The target was a Knr4/Smi1-like domain-containing protein from Chitinophaga.

Target sequence: MSNWTDDMIDYWRGRQVLLNEGTLIEMIAETESLICYRFPGDFKELYLQADGFATPGEADWPFCMWSLERITSEYLAHPTTDFIGFGEWIDTRTVIGFLKWKSGVYFQKQPQIAVAGTFRESLERMIDNEGQLQEES

Starting nanobody, numbered sequentially along the chain: QVQLVESGGGLVQAGGSLRLSCAASGFTDSPRLMYWYRQAPGKEREWVAAIVTGNGYAEYADSVKGRFTISRDNAKNTVYLQMNSLKPEDTAVYYCYVMKGRRYWGQGTQVTVSA

Structure prediction before any mutation:
């Protein structure tokens, strides 16, 4: 019996995405302390299995999910933001992420409208839409 | 193989200054973040400072803000910790740290601040 993270990882590997090894709960907690944000449970479930995508190579997938290191460095580069990015589309550099004080997933440049209700939902909708995600109007 | 090598520790009187260095080598992709931690005798290891290597943005623990400065030489994958106005409570082993898939710690360098 597989859970949703196993299915997601299998799907990405079938698209030739290289995945980093999973992280540890204490490394997630260290990140949370540094950026003053608690990641959702579904995010933690996935990152314990895979710490984002390895360097993009020949992957047949248009979205890059960031490692904890990159999530942290991107957040710290913008010292006054409430936005925690976790990935981007390679061609457009469009970033999605979380907001510290609202649930859901948001485009960085359009934080007024959630693009998905949860982290898991955002990833599942990308699979359903060939790696794309659109704002709900 | 990944290596983090600290240097620059030593004995200094209160009010004095020291500059620590940490040279990183062996990473396939250069780290995006580099950290300093310290551990005083009988205490847990604590975070001191972090630097974003791409643009030099830095964060500091409250206990050192205004006295310590972290910086980086991008060409050398080396970070520095300039420690000014040192106090006896800054006495600790200082560790360079990188979290990139797993934890990487340096061997540490001793800083001792005498009254």
């Amino acid at each position: 019996m597989s859970n949703w993270t196993d299915d997601m990882i299998d799907y990405w590997r079938g698209r030739q995405v290289l995945l980093n090894e999973g992280t540890l709960i204490e490394m997630i907690a260290e990140t949370e302390s540094l950026i003053c944000y608690r990641f959702p449970g579904d995010f933690k479930e996935l990152y314990l299995q895979a710490d984002g995508f390895a360097t993009p190579g020949e992957a047949d997938w248009p979205f890059c999910m960031w490692s904890l290191e990159r999530i942290t460095s991107e957040y710290l580069a913008h010292p006054t933001t409430d936005f925690i990015g976790f990935g981007e589309w390679i061609d457009t550099r469009t970033v999605i992420g979380f907001l510290k004080w609202k649930s859901g997933v948001y485009f960085q440049k359009q934080p007024q409208i959630a693009v998905a209700g949860t982290f898991r939902e955002s990833l599942e909708r990308m699979i359903d839409n060939e790696g794309q995600l659109q704002e709900e109007s | 193989q990944v290596q983090l090598v600290e240097s620059g520790g030593g004995l200094v009187q209160a009010g004095g200054s020291l500059r620590l260095s940490c040279a990183a080598s062996g990473f396939t992709d250069s780290p995006r973040l580099m950290y300093w931690y310290r551990q005083a005798p009988g205490k847990e290891r604590e975070w001191v400072a972090a630097i974003v290597t791409g643009n030099g943005y830095a964060e500091y623990a409250d206990s050192v803000k205004g006295r310590f400065t972290i910086s980086r030489d991008n060409a050398k994958n080396t970070v520095y910790l300039q420690m000014n106005s040192l106090k006896p409570e800054d006495t600790a082993v200082y560790y360079c740290y990188v979290m990139k898939g797993r934890r990487y710690w340096g061997q540490g360098t001793q800083v001792t601040v005498s009254a």

All structures and outcomes here came from computation, and none was measured by experiment.

The first step, Y57M in the binder's CDR2, was a probable improvement. Tyr57 had packed against the target's Leu76 and Pro79. The slimmer, flexible methionine kept Pro79 and traded Leu76 for Ala77, which binder Val52 now reached too, perhaps because the loop settled differently on this nonpolar patch. Met57 was carried forward.

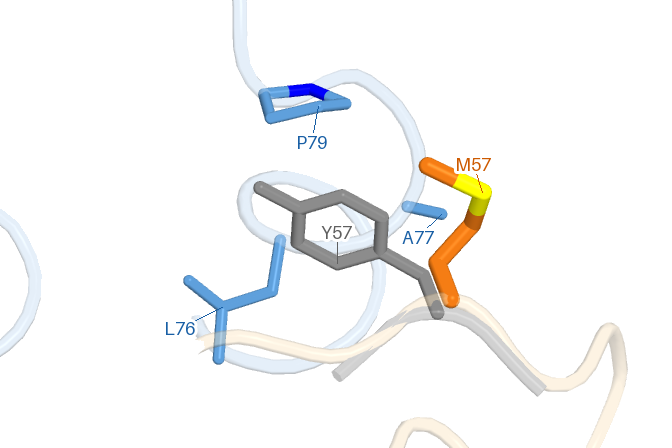
Y57M beside target Leu76, Ala77 and Pro79, with the old side chain gray, the new one orange and target residues blue. Throughout, dashed lines are the polar contacts of just the one model drawn; the description keeps to bonds found in a majority of the models.

Modeling suggested that, upon R32W in CDR1, the binder lost much of its affinity. Arg32 had packed against the target's Glu69 and Arg70 and made a backbone hydrogen bond to Glu69. Tryptophan removed a positive charge close to Arg70, yet the variant could not be placed reliably. The contacts did not explain why.

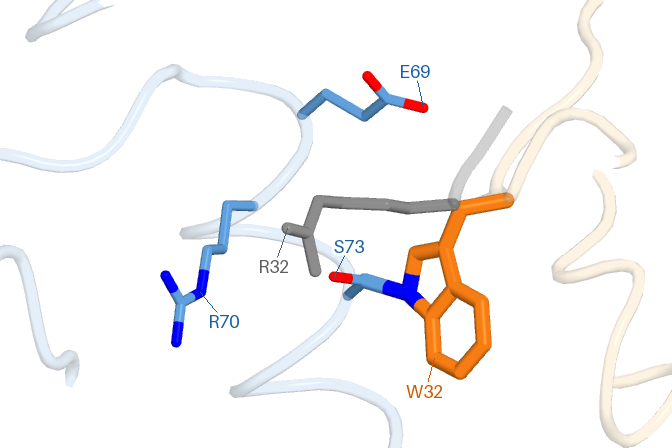
R32W with target Glu69, Arg70 and Ser73.

V52M in CDR2 was predicted to fall far below the best design so far. Val52 had rested its short, branched side chain on the target's helical Leu76 and Ala77. Methionine is also nonpolar, though longer, but the model gave no dependable complex to show what went amiss in this background.

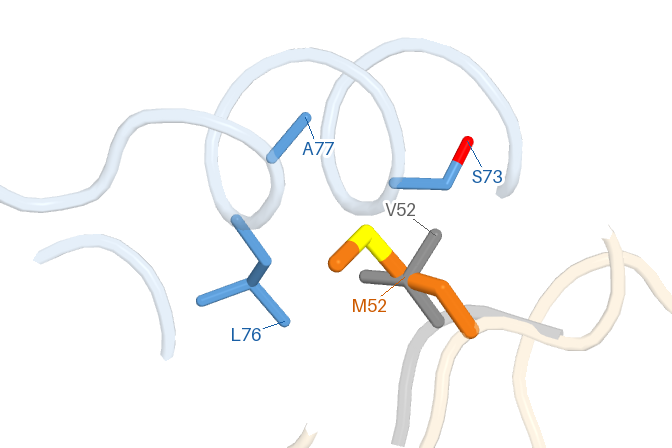
V52M with target Ser73, Leu76 and Ala77.

T28L with R32W, both in CDR1, left a much weaker binder in the prediction. Thr28 had made no consistent contact with the target, while Arg32 had lain against target Glu69 and Arg70. The binding mode became uncertain, as with R32W alone, so the step said little about leucine itself.

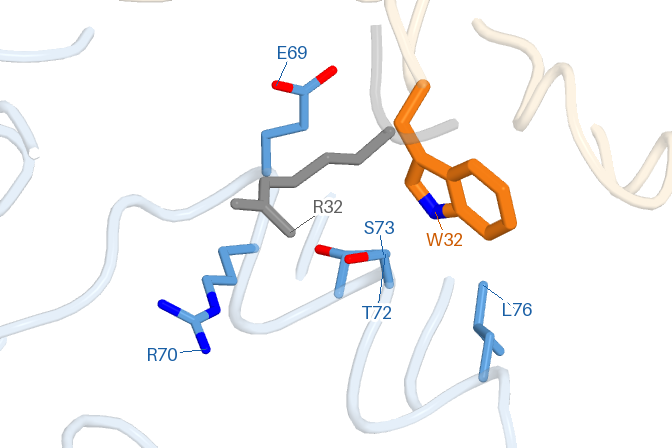
R32W among target Glu69, Arg70, Thr72, Ser73 and Leu76.

Against the best design so far, L33M, V52L, M99K and R103H together likely lost heavily on binding. Leu33 had packed on the target's Thr72 and Ser73, and Val52 on Leu76 and Ala77. In CDR3, Met99 and Arg103 had covered target Met27, with Arg103 also forming a salt bridge to Glu30. Putting a charge against Met27 and giving up that bridge could both have hurt, but no trustworthy structure emerged to separate the effects.

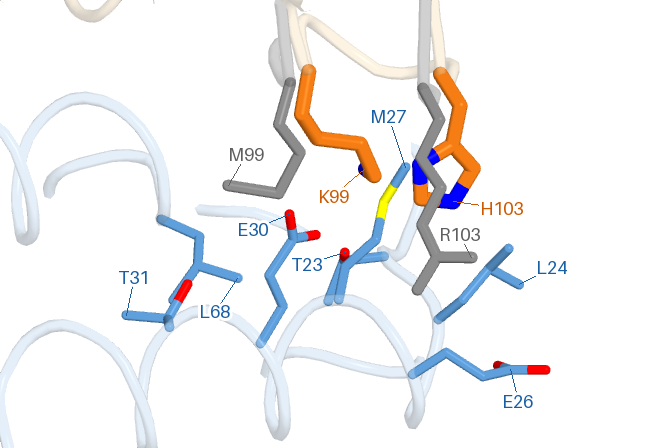
M99K and R103H laid onto the earlier design's pose, near target Glu26, Met27 and Glu30.

Under R32Y and M57Y, predicted binding was far worse, and the binder's position was unresolved. The pair replaced the arginine beside target Glu69 and Arg70 with a ring and returned Met57, on target Ala77 and Pro79, to tyrosine. That reversal undid the earlier gain and probably accounted for part of the loss.

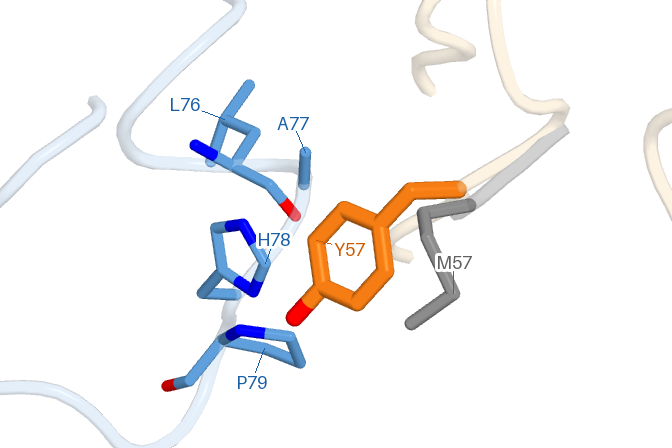
M57Y laid onto the earlier design's pose, by target Leu76, Ala77, His78 and Pro79.

P31H with M57W was a probable large impairment, with no clear docking arrangement. Pro31 in CDR1 had only grazed the target's Glu69, but its ring may have helped shape the loop. Tryptophan may also have been too bulky where Met57 had met target Ala77 and Pro79. Neither mutation was tested alone.

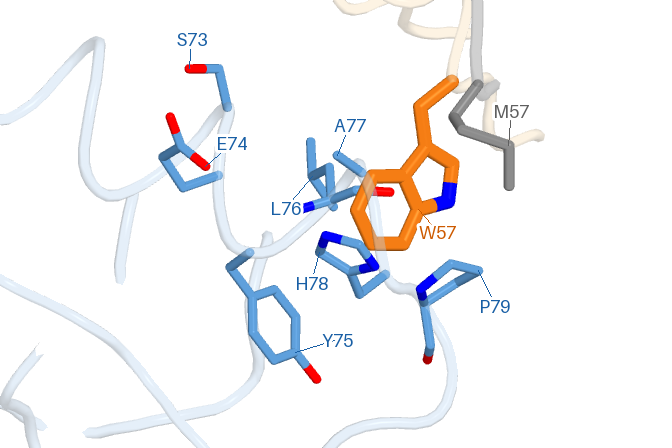
M57W laid onto the earlier design's pose, along the target stretch from Ser73 to Pro79.

Modeling suggested that R103F in CDR3 cost the binder much of its affinity. Arg103 had both packed on the target's Met27 and paired with Glu30. Phenylalanine could in principle cover a methionine but offers nothing to a carboxylate. The model no longer settled on a complex, which pointed to the salt bridge as an important anchor.

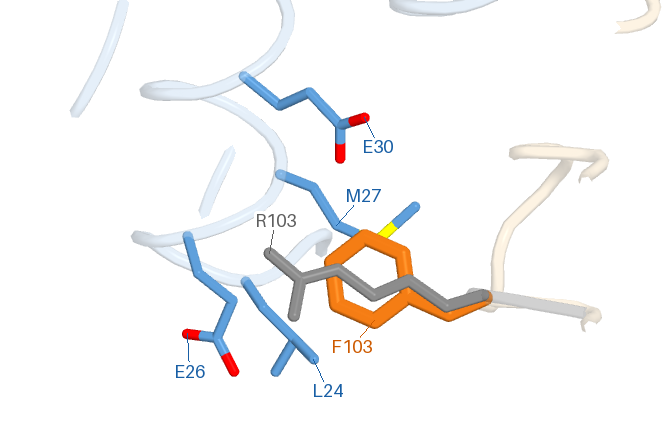
R103F with target Leu24, Glu26, Met27 and Glu30.

The set of R32H, N55A, M57Y and E59W was predicted to rank far below the best design so far. In CDR2, Asn55 had merely brushed the target's Ala77, and Glu59 its Leu76 and Pro79. The firmer contacts at stake were those of Arg32 with target Glu69 and Arg70, and of Met57 with Ala77 and Pro79. With no reliable placement, the loss could not be assigned.

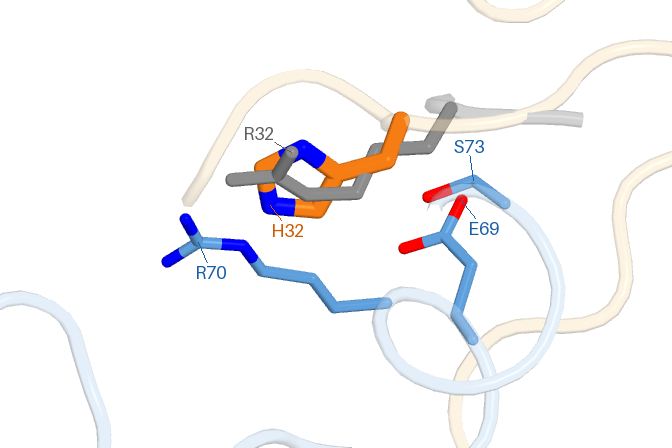
R32H with target Glu69, Arg70 and Ser73.

D29S, V52L, M57R and M99F left a binder expected to be much weaker, with no convincing fit. Asp29 in CDR1 had lacked a stable contact, but Val52 and Met57 had covered the target's Leu76, Ala77 and Pro79, and Met99 its Met27. Charged arginine on a nonpolar patch was a plausible liability, as was a rigid ring in place of Met99.

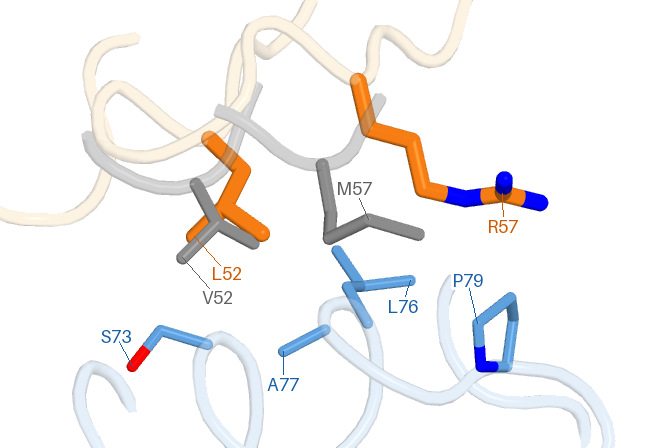
V52L and M57R with target Ser73, Leu76, Ala77 and Pro79.

Against the best design so far, Y97K, K100H, R102S and R103G likely lost by a wide margin. In this CDR3 stretch, Tyr97 had hydrogen bonded to the target's Glu30, Lys100 and Arg103 had formed salt bridges to Glu69 and Glu30, and Arg102 had skimmed Met27. The variant had no well-defined position, plausibly because the loop lost much of the positive charge that matched those glutamates.

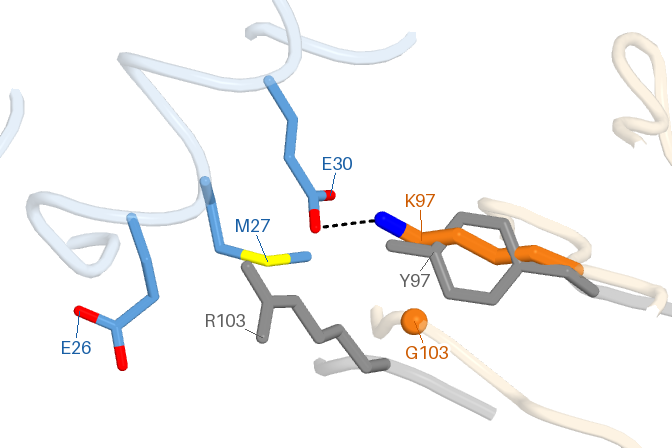
R103G and Y97K with target Glu26, Met27 and Glu30.

Under Y97H and R103I, modeled binding was worse, though the complex still formed. His97 kept the tyrosine's hydrogen bond to the target's Glu30 but not its packing there. Ile103 packed on target Leu24 and Met27 and could not make the salt bridge to Glu30. The added nonpolar contact apparently did not repay these losses, and the design with only Y57M stayed ahead.

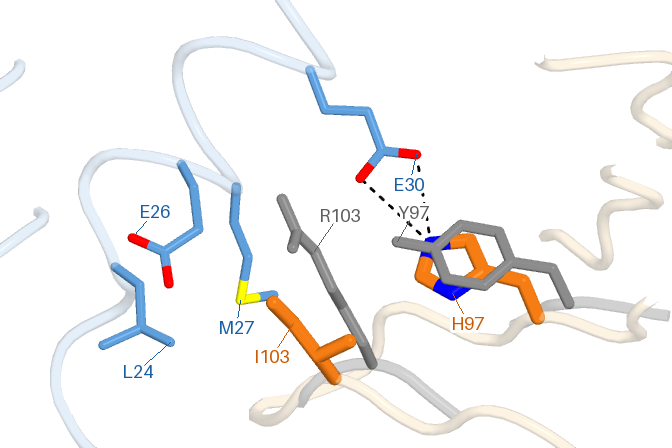
R103I and Y97H with target Leu24, Glu26, Met27 and Glu30.

S30P, R32W, V52M and G101R together were a probable improvement. Gly101 in CDR3 had hardly reached the target's Met27, whereas Arg101 lay along the target loop from Asn20 to Thr23 and formed a salt bridge with Asp51. Trp32 kept the arginine's contacts with target Glu69 and Arg70, without the charge repulsion, and added a backbone hydrogen bond to Ser73. Met52 stayed on target Leu76 and exchanged Ala77 for Ser73. Pro30 lightly touched target Thr55 and Glu69, where serine had made no lasting contact.

Elsewhere, binder Leu33 gained a backbone hydrogen bond to target Glu69, and Met99 packed on Glu30. Binder Tyr35 left target Leu34, and Tyr97 lost its hydrogen bond to Glu30. Since R32W and V52M had each fared badly alone, their effect evidently depended on context. Arg101 may have supplied the anchor that accommodated them, but it was never isolated. All four mutations were kept.

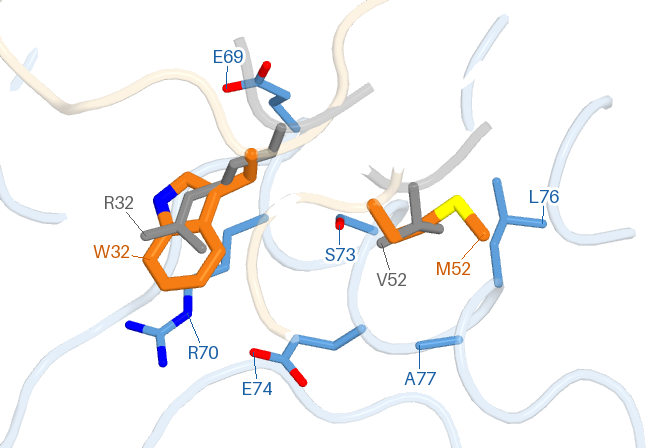
R32W and V52M with target Glu69, Arg70, Ser73, Leu76 and Ala77.

Modeling suggested that, upon R103D, the binder's affinity dropped sharply. Arg103 had still been packing on the target's Met27 and pairing with Glu30. Aspartate is shorter and would set one negative charge against another, a likely reason that no credible complex was found.

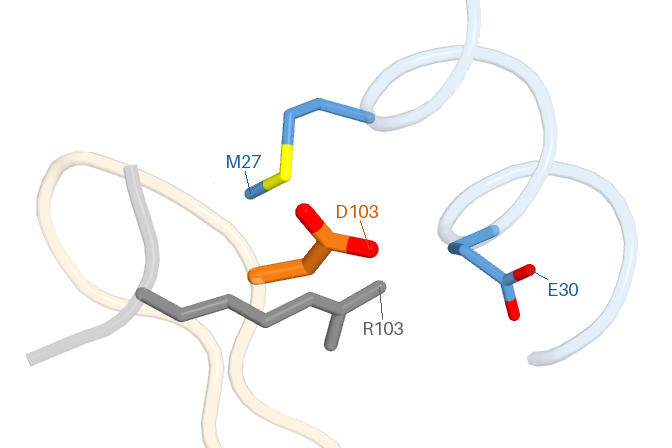
R103D with target Met27 and Glu30.

The combination of D29S, W32P, M99F and K100Q was predicted to sit far below the best design so far, and its placement was uncertain. Asp29 had by now been hydrogen bonded to the target's Asn20, and Met99 had packed on Met27 and Glu30. Proline lacks both the backbone NH and the broad ring of Trp32, which had engaged target Glu69, Arg70 and Ser73. Neutral glutamine could not replace the salt bridge from Lys100 to Glu69. Any of these changes might have contributed.

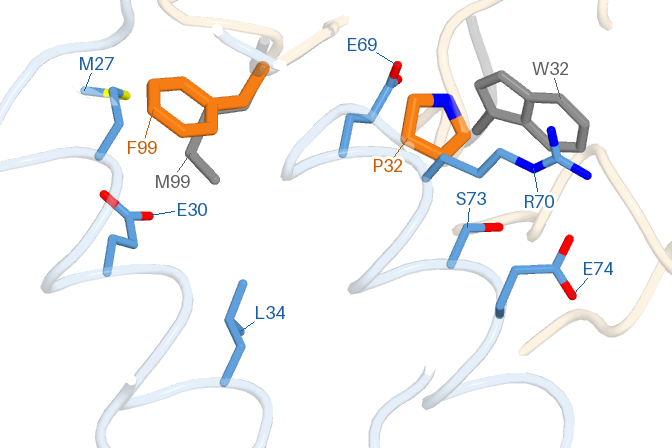
M99F and W32P laid onto the earlier design's pose, near target Met27, Glu30, Glu69, Arg70 and Ser73.

T28L with P31V in CDR1 left a stronger binder in the prediction. Thr28 had made a backbone hydrogen bond to the target's Thr55, whereas Leu28 packed on Leu18 and Ala54, nonpolar partners that suit it. Binder Asp29 gained packing on target Asn20 and Ala54. Val31 only grazed target Glu69, as proline had, so the leucine was the more visible contributor, although removing proline may have let the loop adjust. Both were kept.

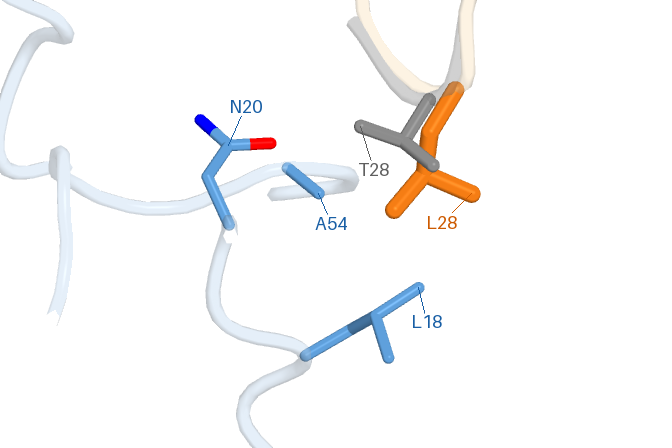
T28L with target Leu18, Asn20 and Ala54.

That design was the best overall, carrying T28L, S30P, P31V, R32W, V52M, Y57M and G101R. It was predicted to bind far better than the start, with a confidently modeled interface.

Final sequence: QVQLVESGGGLVQAGGSLRLSCAASGFLDPVWLMYWYRQAPGKEREWVAAIMTGNGMAEYADSVKGRFTISRDNAKNTVYLQMNSLKPEDTAVYYCYVMKRRRYWGQGTQVTVSA

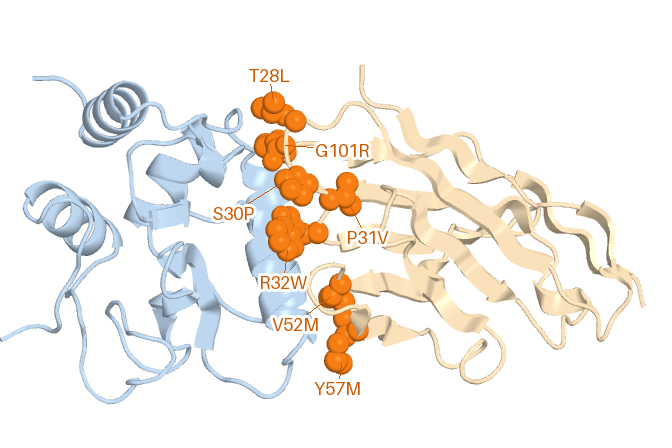
The whole final complex, with the target pale blue, the binder pale orange and the side chains that differ from the start as orange spheres.

For this target, the predictions favored a positively charged CDR3, with binder Lys100, Arg101 and Arg103 paired to target Glu69, Asp51 and Glu30 respectively. Around those salt bridges they favored nonpolar packing from binder Leu28 on target Leu18 and Ala54, Leu33 and Met52 on the helix bearing Leu76, and Met99 on Met27. In CDR1, Trp32 and Leu33 held target Glu69 through backbone hydrogen bonds, and Asp29 bonded to Asn20. Trp32 and Met52 were favored only alongside Pro30 and Arg101. Methionine beat tyrosine at binder position 57 early on, though it was not among the final design's main contacts.

The clearest thing to avoid was replacing Arg103, since every variant that did so was predicted to bind worse. Variants that replaced Met99 or Lys100, or put tryptophan or arginine at position 57, were also disfavored, but always carried other mutations.